# Substitutions in a minibinder against a plant protein phosphatase 2A regulatory subunit

Target sequence: MFLGELEEVLEATQEPEFQRCMVPFSRQIARCLNSSHFQVAERSLFLWNNDHVRNLITLNRKMILPIIFPALERNLRGHWNQAVQGLTLNVRKLFLDADQELFEECSLRFQESEAKEKEKRAKRELTWERLEDIAASKAISKEAVLVSQKFSFLGIPSSTSPRMAAGT

Starting binder sequence: SLAMVRRELALIAALMALFPADGQQDEREIQQARENGDSEARQEELRAEIRADRAERAEDRAFMREQLRELQREERRLEREERRRRHQ

This is the structural model for those sequences.
């Protein structure tokens, strides 16, 4: 399926028709690069061995690299398949050599995105812990529940602060 | 030109054939997370990621289908124009 067939079609494709489809192309290649099936990831990286395909990508790097850069970096971070890592490093170097400024911009944007995602994940985990604590406290019949209901009954929005005190 | 339109049609068809059915792989990924003993928060995060990816794929498919329709209309128009030139 079908990366080989895509390569054959791309070989016949000129830049104007490629440019009209390069966003969907880039998104699907990013998914293939990060496939759990290493043969799919490897085959997608082999597209850069085709001189014509590589040229189409390099000429349109300003649109393509921002889309696929996270997938390239994710392939490097784990001890995933060693051949995939090596091919990923080669493709990464081709973009760096072609446009260092663009590469550095994509790298910074990726680092910022990773930091934001890590923060969001931490907030979701804290929210789940709070929900579990609330469920557990409802299983216990205590007089303190009446005091909490009094504050909730008054409709004071003091409970809109979701973050608890940072306990280390 | 007619040749350019036909090349773009071939590219769109090849890209659309690259989009696999998602359901079984997505469920396998969720099941693997459960078998790994991942927290409920992590499993819900995975489900949210899968939903977002499916929405993006659907958006891309809709875009390509619309491009396909436009190119097929243009192909027919150019074929009609070519026939008129041959019969003048």

The target comes from a serine/threonine protein phosphatase 2A regulatory subunit of flowering plants, and the binder is an 88-residue miniprotein. The binder's first helix lies along a hydrophobic surface that includes target Leu6, Val9, Cys21 and Phe25, bordered by the charged Glu17 and Arg20. Its second helix passes target Pro24, Arg27 and Arg31 and reaches Arg121, Arg124 and Trp128.

Every structure and outcome here is a computer prediction, and none rests on experiment. Each design is made from, and compared with, the best one so far, called the working design.

## Glu8Arg

Glu8Arg is computed to be unfavorable. In the first helix, Glu8 rests against target Glu17 and Arg20 and forms a salt bridge with the latter. Arginine would replace that attraction with repulsion, a plausible cause, although the variant has no reliable pose to inspect. Glutamate stays.

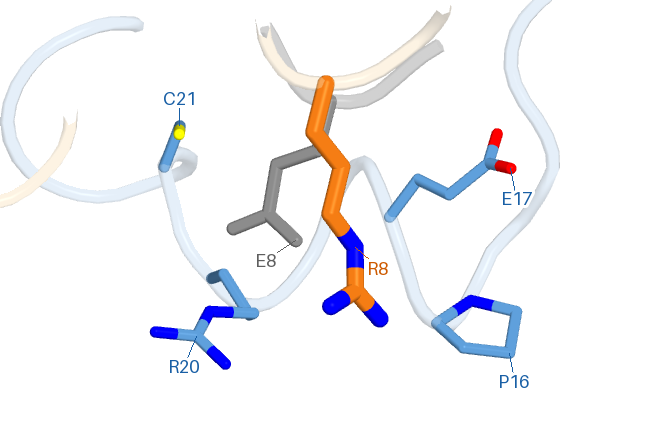
Glu8Arg near target Pro16, Glu17, Arg20 and Cys21, with the old side chain gray, the new one orange and target residues blue. Throughout, dashed lines are the polar contacts of just the one model drawn; the text counts only contacts that most of the models share.

## Ala41Glu

The calculation is indifferent to Ala41Glu. Ala41, in the second helix, lies against target Glu125 and Trp128, whereas the glutamate only grazes target Arg124, and binder Glu44 also leaves Trp128. This packing appears dispensable, but the substitution brings no advantage and is not retained.

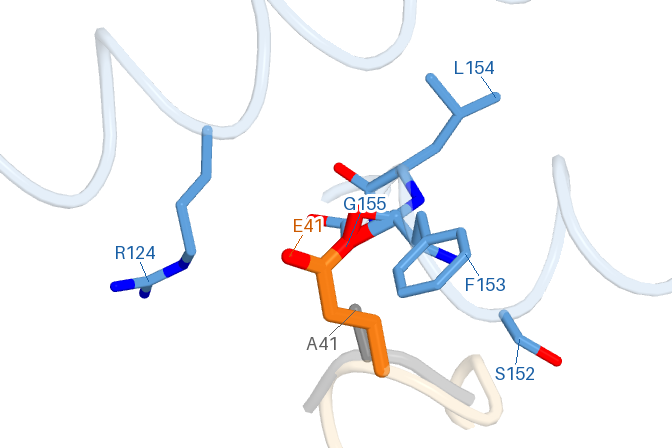
Ala41Glu with target Arg124 and Ser152 to Gly155, the old binder superposed on the new pose.

## Arg69Pro

Arg69Pro is favored by the calculation. Neither side chain at this second-helix position touches the target consistently, though binder Ala10 gains contact with target Val9. Proline usually bends or breaks a helix, so the effect may be indirect; the contacts do not establish a cause. This variant becomes the working design.

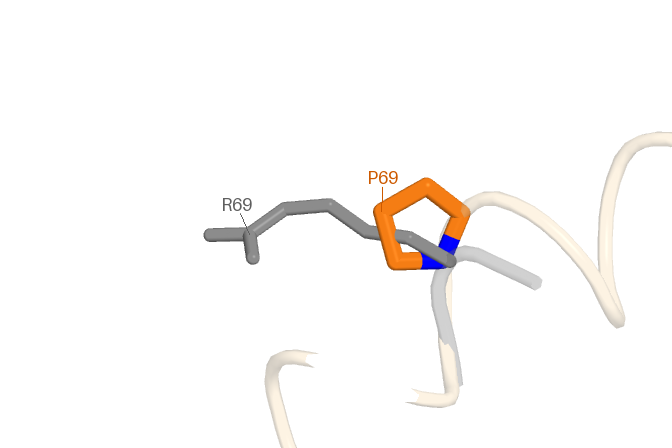
Arg69Pro, with no target residue near enough to draw.

## Ala17Leu

Ala17Leu is computed to be neutral. Both residues meet target Phe2 from the first helix, and the contact between binder Ala10 and target Val9 disappears. The larger hydrophobic group finds no additional partner, and alanine is kept.

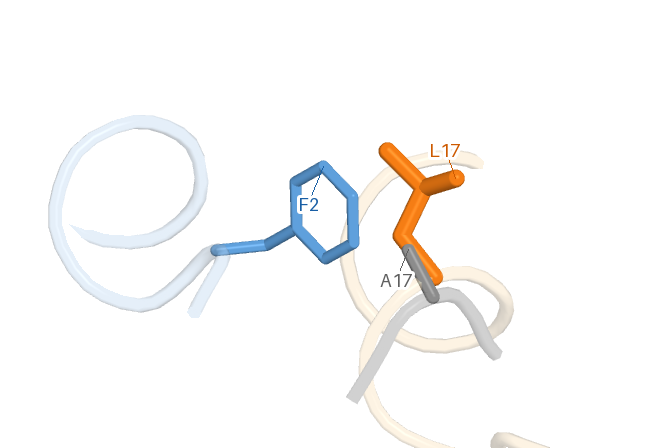
Ala17Leu beside target Phe2.

## Ala21Leu, Asp22Ser and Arg28Gln

Together, Ala21Leu, Asp22Ser and Arg28Gln make no appreciable computed difference. None of these first-helix positions has a persistent contact with the target before or after, which is consistent with the outcome. The working design is unchanged.

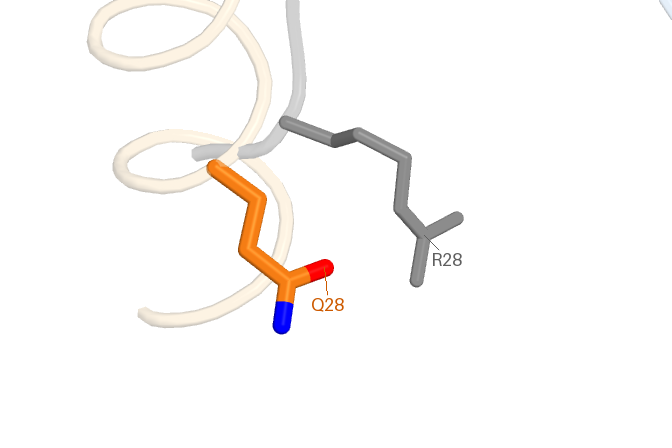
Arg28Gln, the old binder superposed on the new pose, with no target residue in drawing range.

## Glu56Tyr

The calculation disfavors Glu56Tyr. From the second helix, Glu56 forms salt bridges with target Arg27 and Arg31. Tyrosine still leans on Arg27 but has no charge to pair with either arginine. Losing those pairings with nothing in exchange probably explains the result, and glutamate remains.

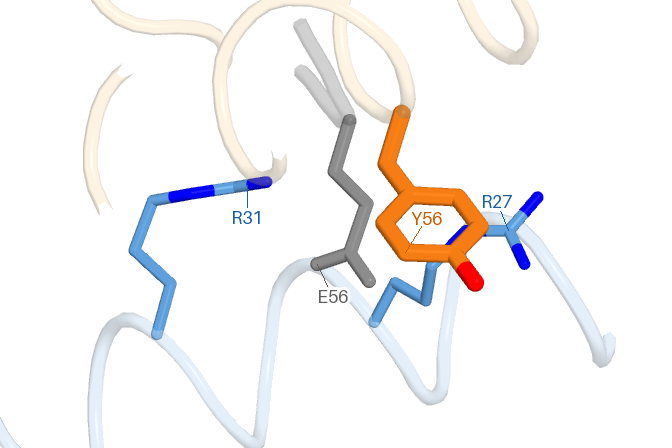
Glu56Tyr with target Arg27 and Arg31.

## Arg7Lys, Leu11Lys and Ala41Glu

The combination of Arg7Lys, Leu11Lys and Ala41Glu is computed to be strongly unfavorable, and no dependable pose emerges. In the working design, Arg7 pairs with target Glu17, Leu11 sits against target Val9 and Cys21, and Ala41 meets target Glu125 and Trp128.

Because Ala41Glu alone is neutral in the starting design, suspicion falls on the lysines in the first helix. Burying a charge in place of Leu11 would be costly, and lysine lacks the broad hydrogen-bonding group of Arg7, but the two effects cannot be separated. All three substitutions are discarded.

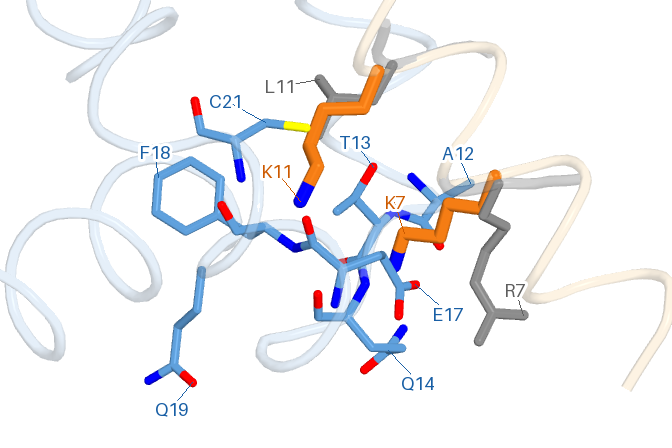
Leu11Lys and Arg7Lys, superposed on the earlier pose, near target Ala12, Thr13, Gln14, Glu17, Phe18, Gln19 and Cys21.

## Met4Tyr, Gly23Asp and Gln67Arg

Met4Tyr, Gly23Asp and Gln67Arg are jointly computed to be favorable. Near the start of the first helix, Met4 only brushes target Glu17, while the tyrosine ring lies against both Pro16 and Glu17. In the second helix, Arg67 meets target Arg20 despite their like charges, where glutamine had no lasting partner. Position 23 stays clear of the target.

Elsewhere, binder Arg7 reaches target Gln14, and binder Asp22 gains a hydrogen bond to target Gln28 and a salt bridge to Arg31. Binder Ala10 leaves target Val9, and binder Leu18 loses its contact with target Leu3 and its backbone hydrogen bond to Gln28. The added packing may help, but no single substitution can take the credit. All three enter the working design.

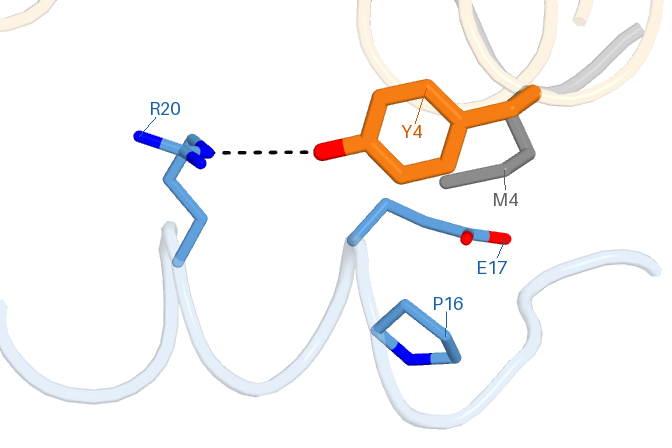
Met4Tyr with target Pro16, Glu17 and Arg20.

## Glu8Asp

Glu8Asp is strongly disfavored by the calculation, leaving no trustworthy pose. Aspartate preserves the charge but is one methylene shorter, so it may fail to reach target Arg20 or to lie along Glu17; it is also a poorer helix former. Taken with Glu8Arg, this suggests that the position needs both the charge and the length of glutamate, which is retained.

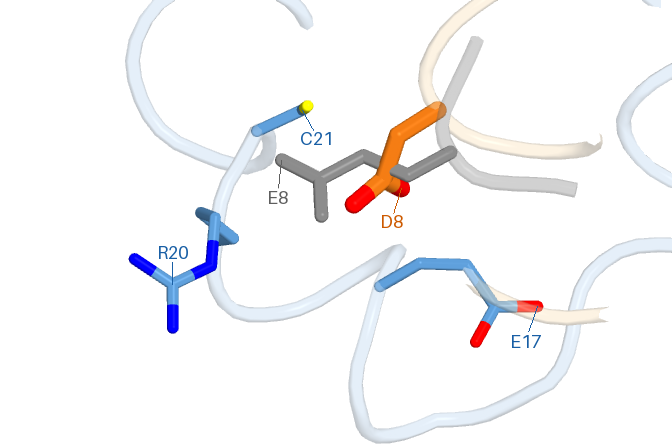
Glu8Asp, superposed on the earlier pose, with target Glu17, Arg20 and Cys21.

## Arg67Glu

Arg67Glu is computed to be unfavorable. Although opposite in charge to target Arg20, the glutamate scarcely touches it and forms no salt bridge, and binder Arg7 loses target Gln14. Arginines can stack their flat guanidinium groups, so reach and packing may matter more here than charge. Arg67 is kept.

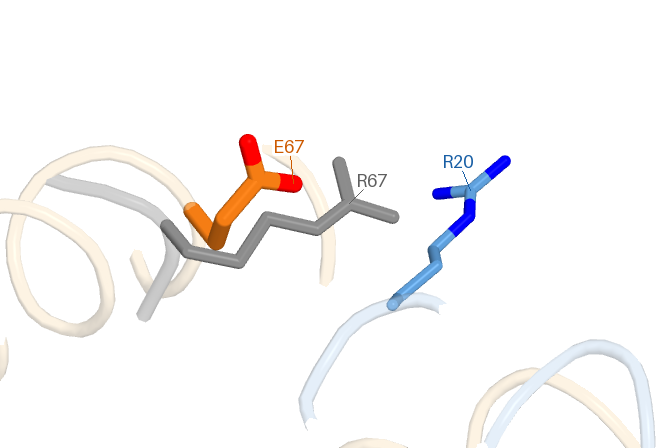
Arg67Glu beside target Arg20.

## Asp22Glu, Asp53Trp and Glu56Pro

The calculation neither favors nor disfavors Asp22Glu, Asp53Trp and Glu56Pro as a group. Glu22 keeps the hydrogen bond to target Gln28 but loses the salt bridge to Arg31. Trp53, replacing an aspartate that by now has no stable contact, lies across target Arg27, Ala30 and Arg31. Pro56 gives up the pairing with Arg31, stays against Arg27 and makes a backbone hydrogen bond to it.

Binder Asp26 now pairs with target Arg31, and binder Asp60 settles against Arg27. Such gains may offset the losses, which would explain why removing Glu56 is tolerated here but not in Glu56Tyr. The group is not adopted.

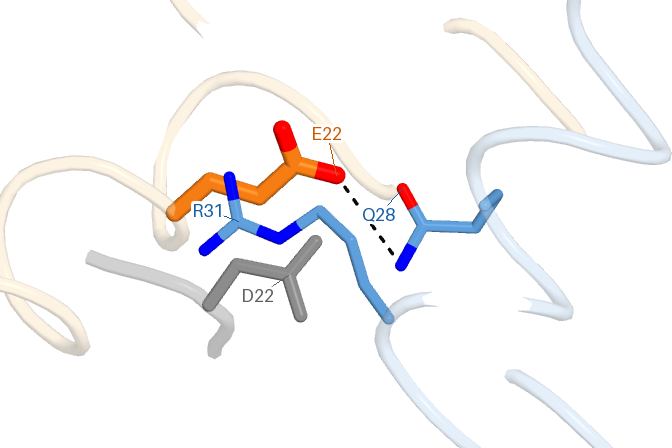
Asp22Glu with target Gln28 and Arg31.

## Glu45Gln

Glu45Gln has a neutral computed effect. Glu45, in the second helix, forms salt bridges with target Arg121 and Arg124 but also lies close to target Glu117. Glutamine makes only a hydrogen bond to Arg121, so lost attraction and relieved repulsion may roughly cancel. Glutamate stays.

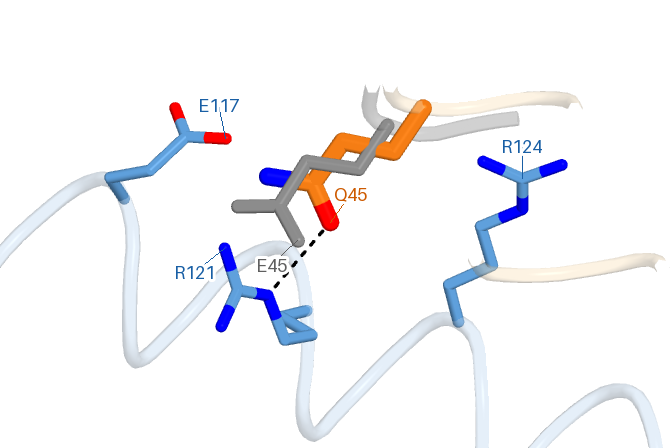
Glu45Gln among target Glu117, Arg121 and Arg124.

## Ala10Gly

No clear change is computed for Ala10Gly. Either residue makes only glancing contact with target Val9 from the first helix, so the methyl group seems to contribute little. The working design keeps alanine.

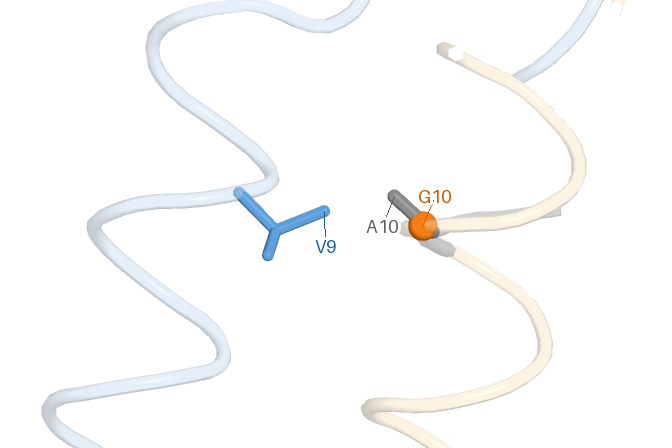
Ala10Gly near target Val9.

## Ile12Lys

Ile12Lys is likewise neutral in the calculation. Both side chains touch target Cys21. The hydrocarbon portion of lysine can presumably stand in for isoleucine while its charge points toward solvent, as expected at the rim of an interface. The substitution is not carried forward.

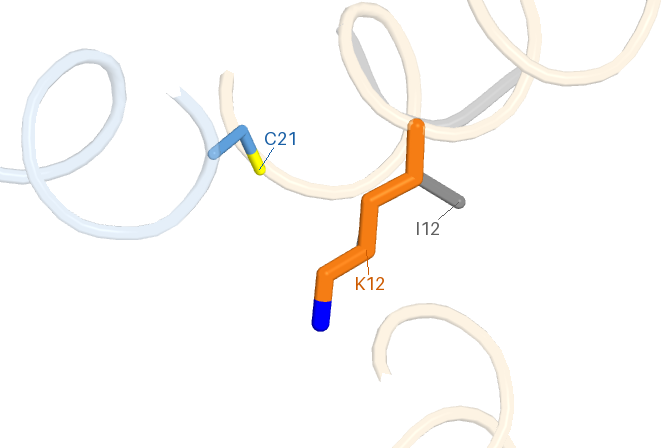
Ile12Lys beside target Cys21.

## Leu18Tyr, Gly37Gln and Gln43Lys

The calculation strongly disfavors the set of Leu18Tyr, Gly37Gln and Gln43Lys. Tyr18, in the first helix, retains the contacts of leucine with target Phe2 and Gln28 and adds hydrogen bonds to the backbone of Phe2 and Leu3. Position 37, in a loop, and position 43, in the second helix, remain away from the target.

These contacts do not account for the outcome. The tyrosine may be too bulky, or the loop may need the flexibility of glycine, but neither is tested alone. The set is discarded.

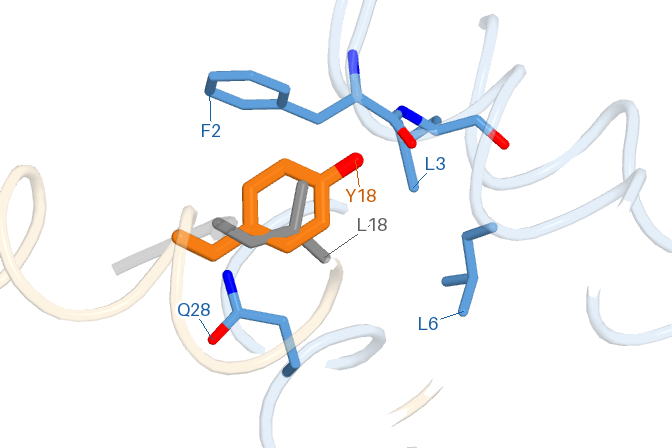
Leu18Tyr with target Phe2, Leu3, Leu6 and Gln28.

## Arg7Tyr

Arg7Tyr is computed to be unfavorable. Arginine lies against target Gln14 and Glu17 and forms a salt bridge with the latter, whereas tyrosine touches Ala12 instead. Binder Tyr4 loses target Pro16, and binder Ala10 replaces Ala14 against target Val9. The charge pair probably helps to position the first helix, and Arg7 is retained.

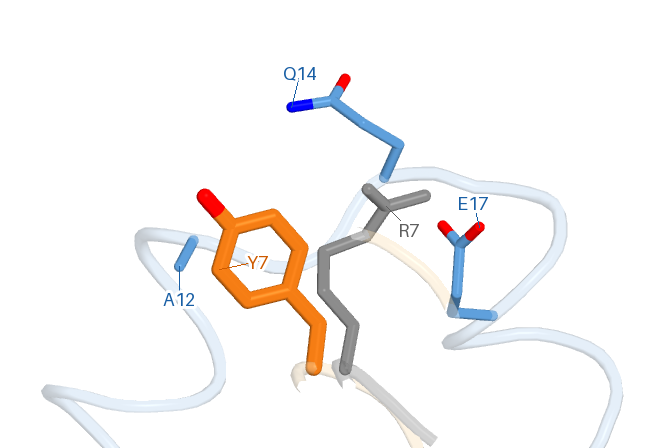
Arg7Tyr with target Ala12, Gln14 and Glu17.

## Phe19Tyr

Phe19Tyr is favored by the calculation. From the first helix, phenylalanine skims target Gln28 and Arg31, and tyrosine also lightly touches Pro24. A hydroxyl may suit these partly polar surroundings, but such faint contacts leave the cause uncertain. The substitution joins the working design.

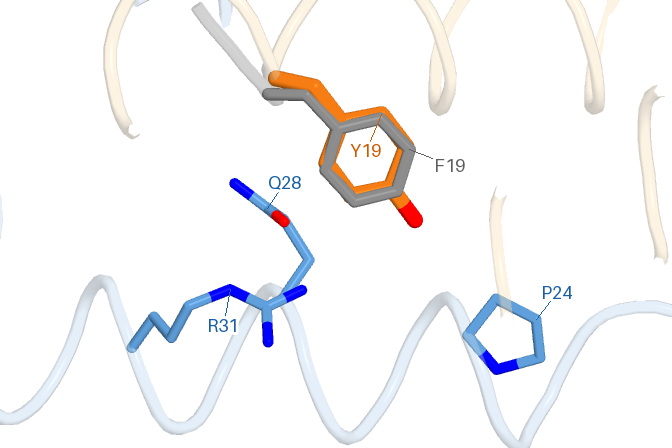
Phe19Tyr near target Pro24, Gln28 and Arg31.

## The final design

The best design overall carries Met4Tyr, Phe19Tyr, Gly23Asp, Gln67Arg and Arg69Pro. The calculation strongly favors it over the starting binder and predicts its interface with confidence.

Final binder sequence: SLAYVRRELALIAALMALYPADDQQDEREIQQARENGDSEARQEELRAEIRADRAERAEDRAFMRERLPELQREERRLEREERRRRHQ

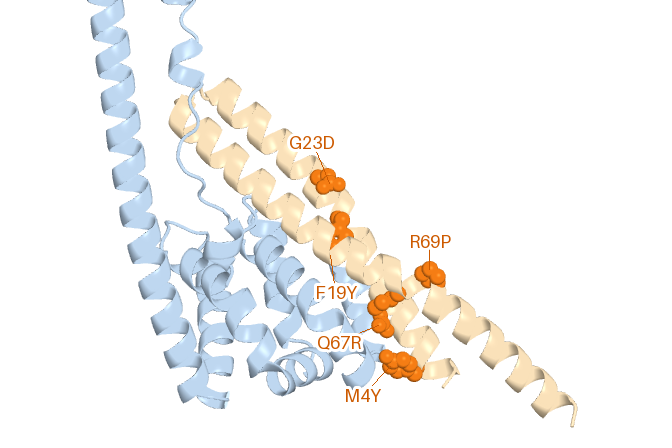
The final complex, with the target pale blue, the binder pale orange and side chains that differ from the start as orange spheres.

## What the target wants from a binder

The predictions most clearly favor matched charges on the first helix: arginine at binder position 7 for target Glu17, and glutamate at position 8 for target Arg20. Beside them, binder Leu11, Ala14, Leu15 and Leu18 cover the hydrophobic surface formed by target Phe2, Leu6, Val9, Cys21 and Phe25, although none is tested alone. Tyrosine is favored over phenylalanine at position 19, and Tyr4, against target Pro16, belongs to a favored combination.

On the second helix, the predictions favor Glu56 facing target Arg27 and Arg31, unless other contacts compensate, and arginine over glutamate at position 67 beside target Arg20. Pro69 is favored without touching the target. Binder positions 10, 12, 17, 41 and 45 tolerate the alternatives tried.

The calculation argues against shortening or reversing the charged side chain of Glu8, and against tyrosine at position 7 or 56. Lysine at position 7 or 11 and tyrosine at position 18 also warrant caution, though they appear only within strongly disfavored combinations.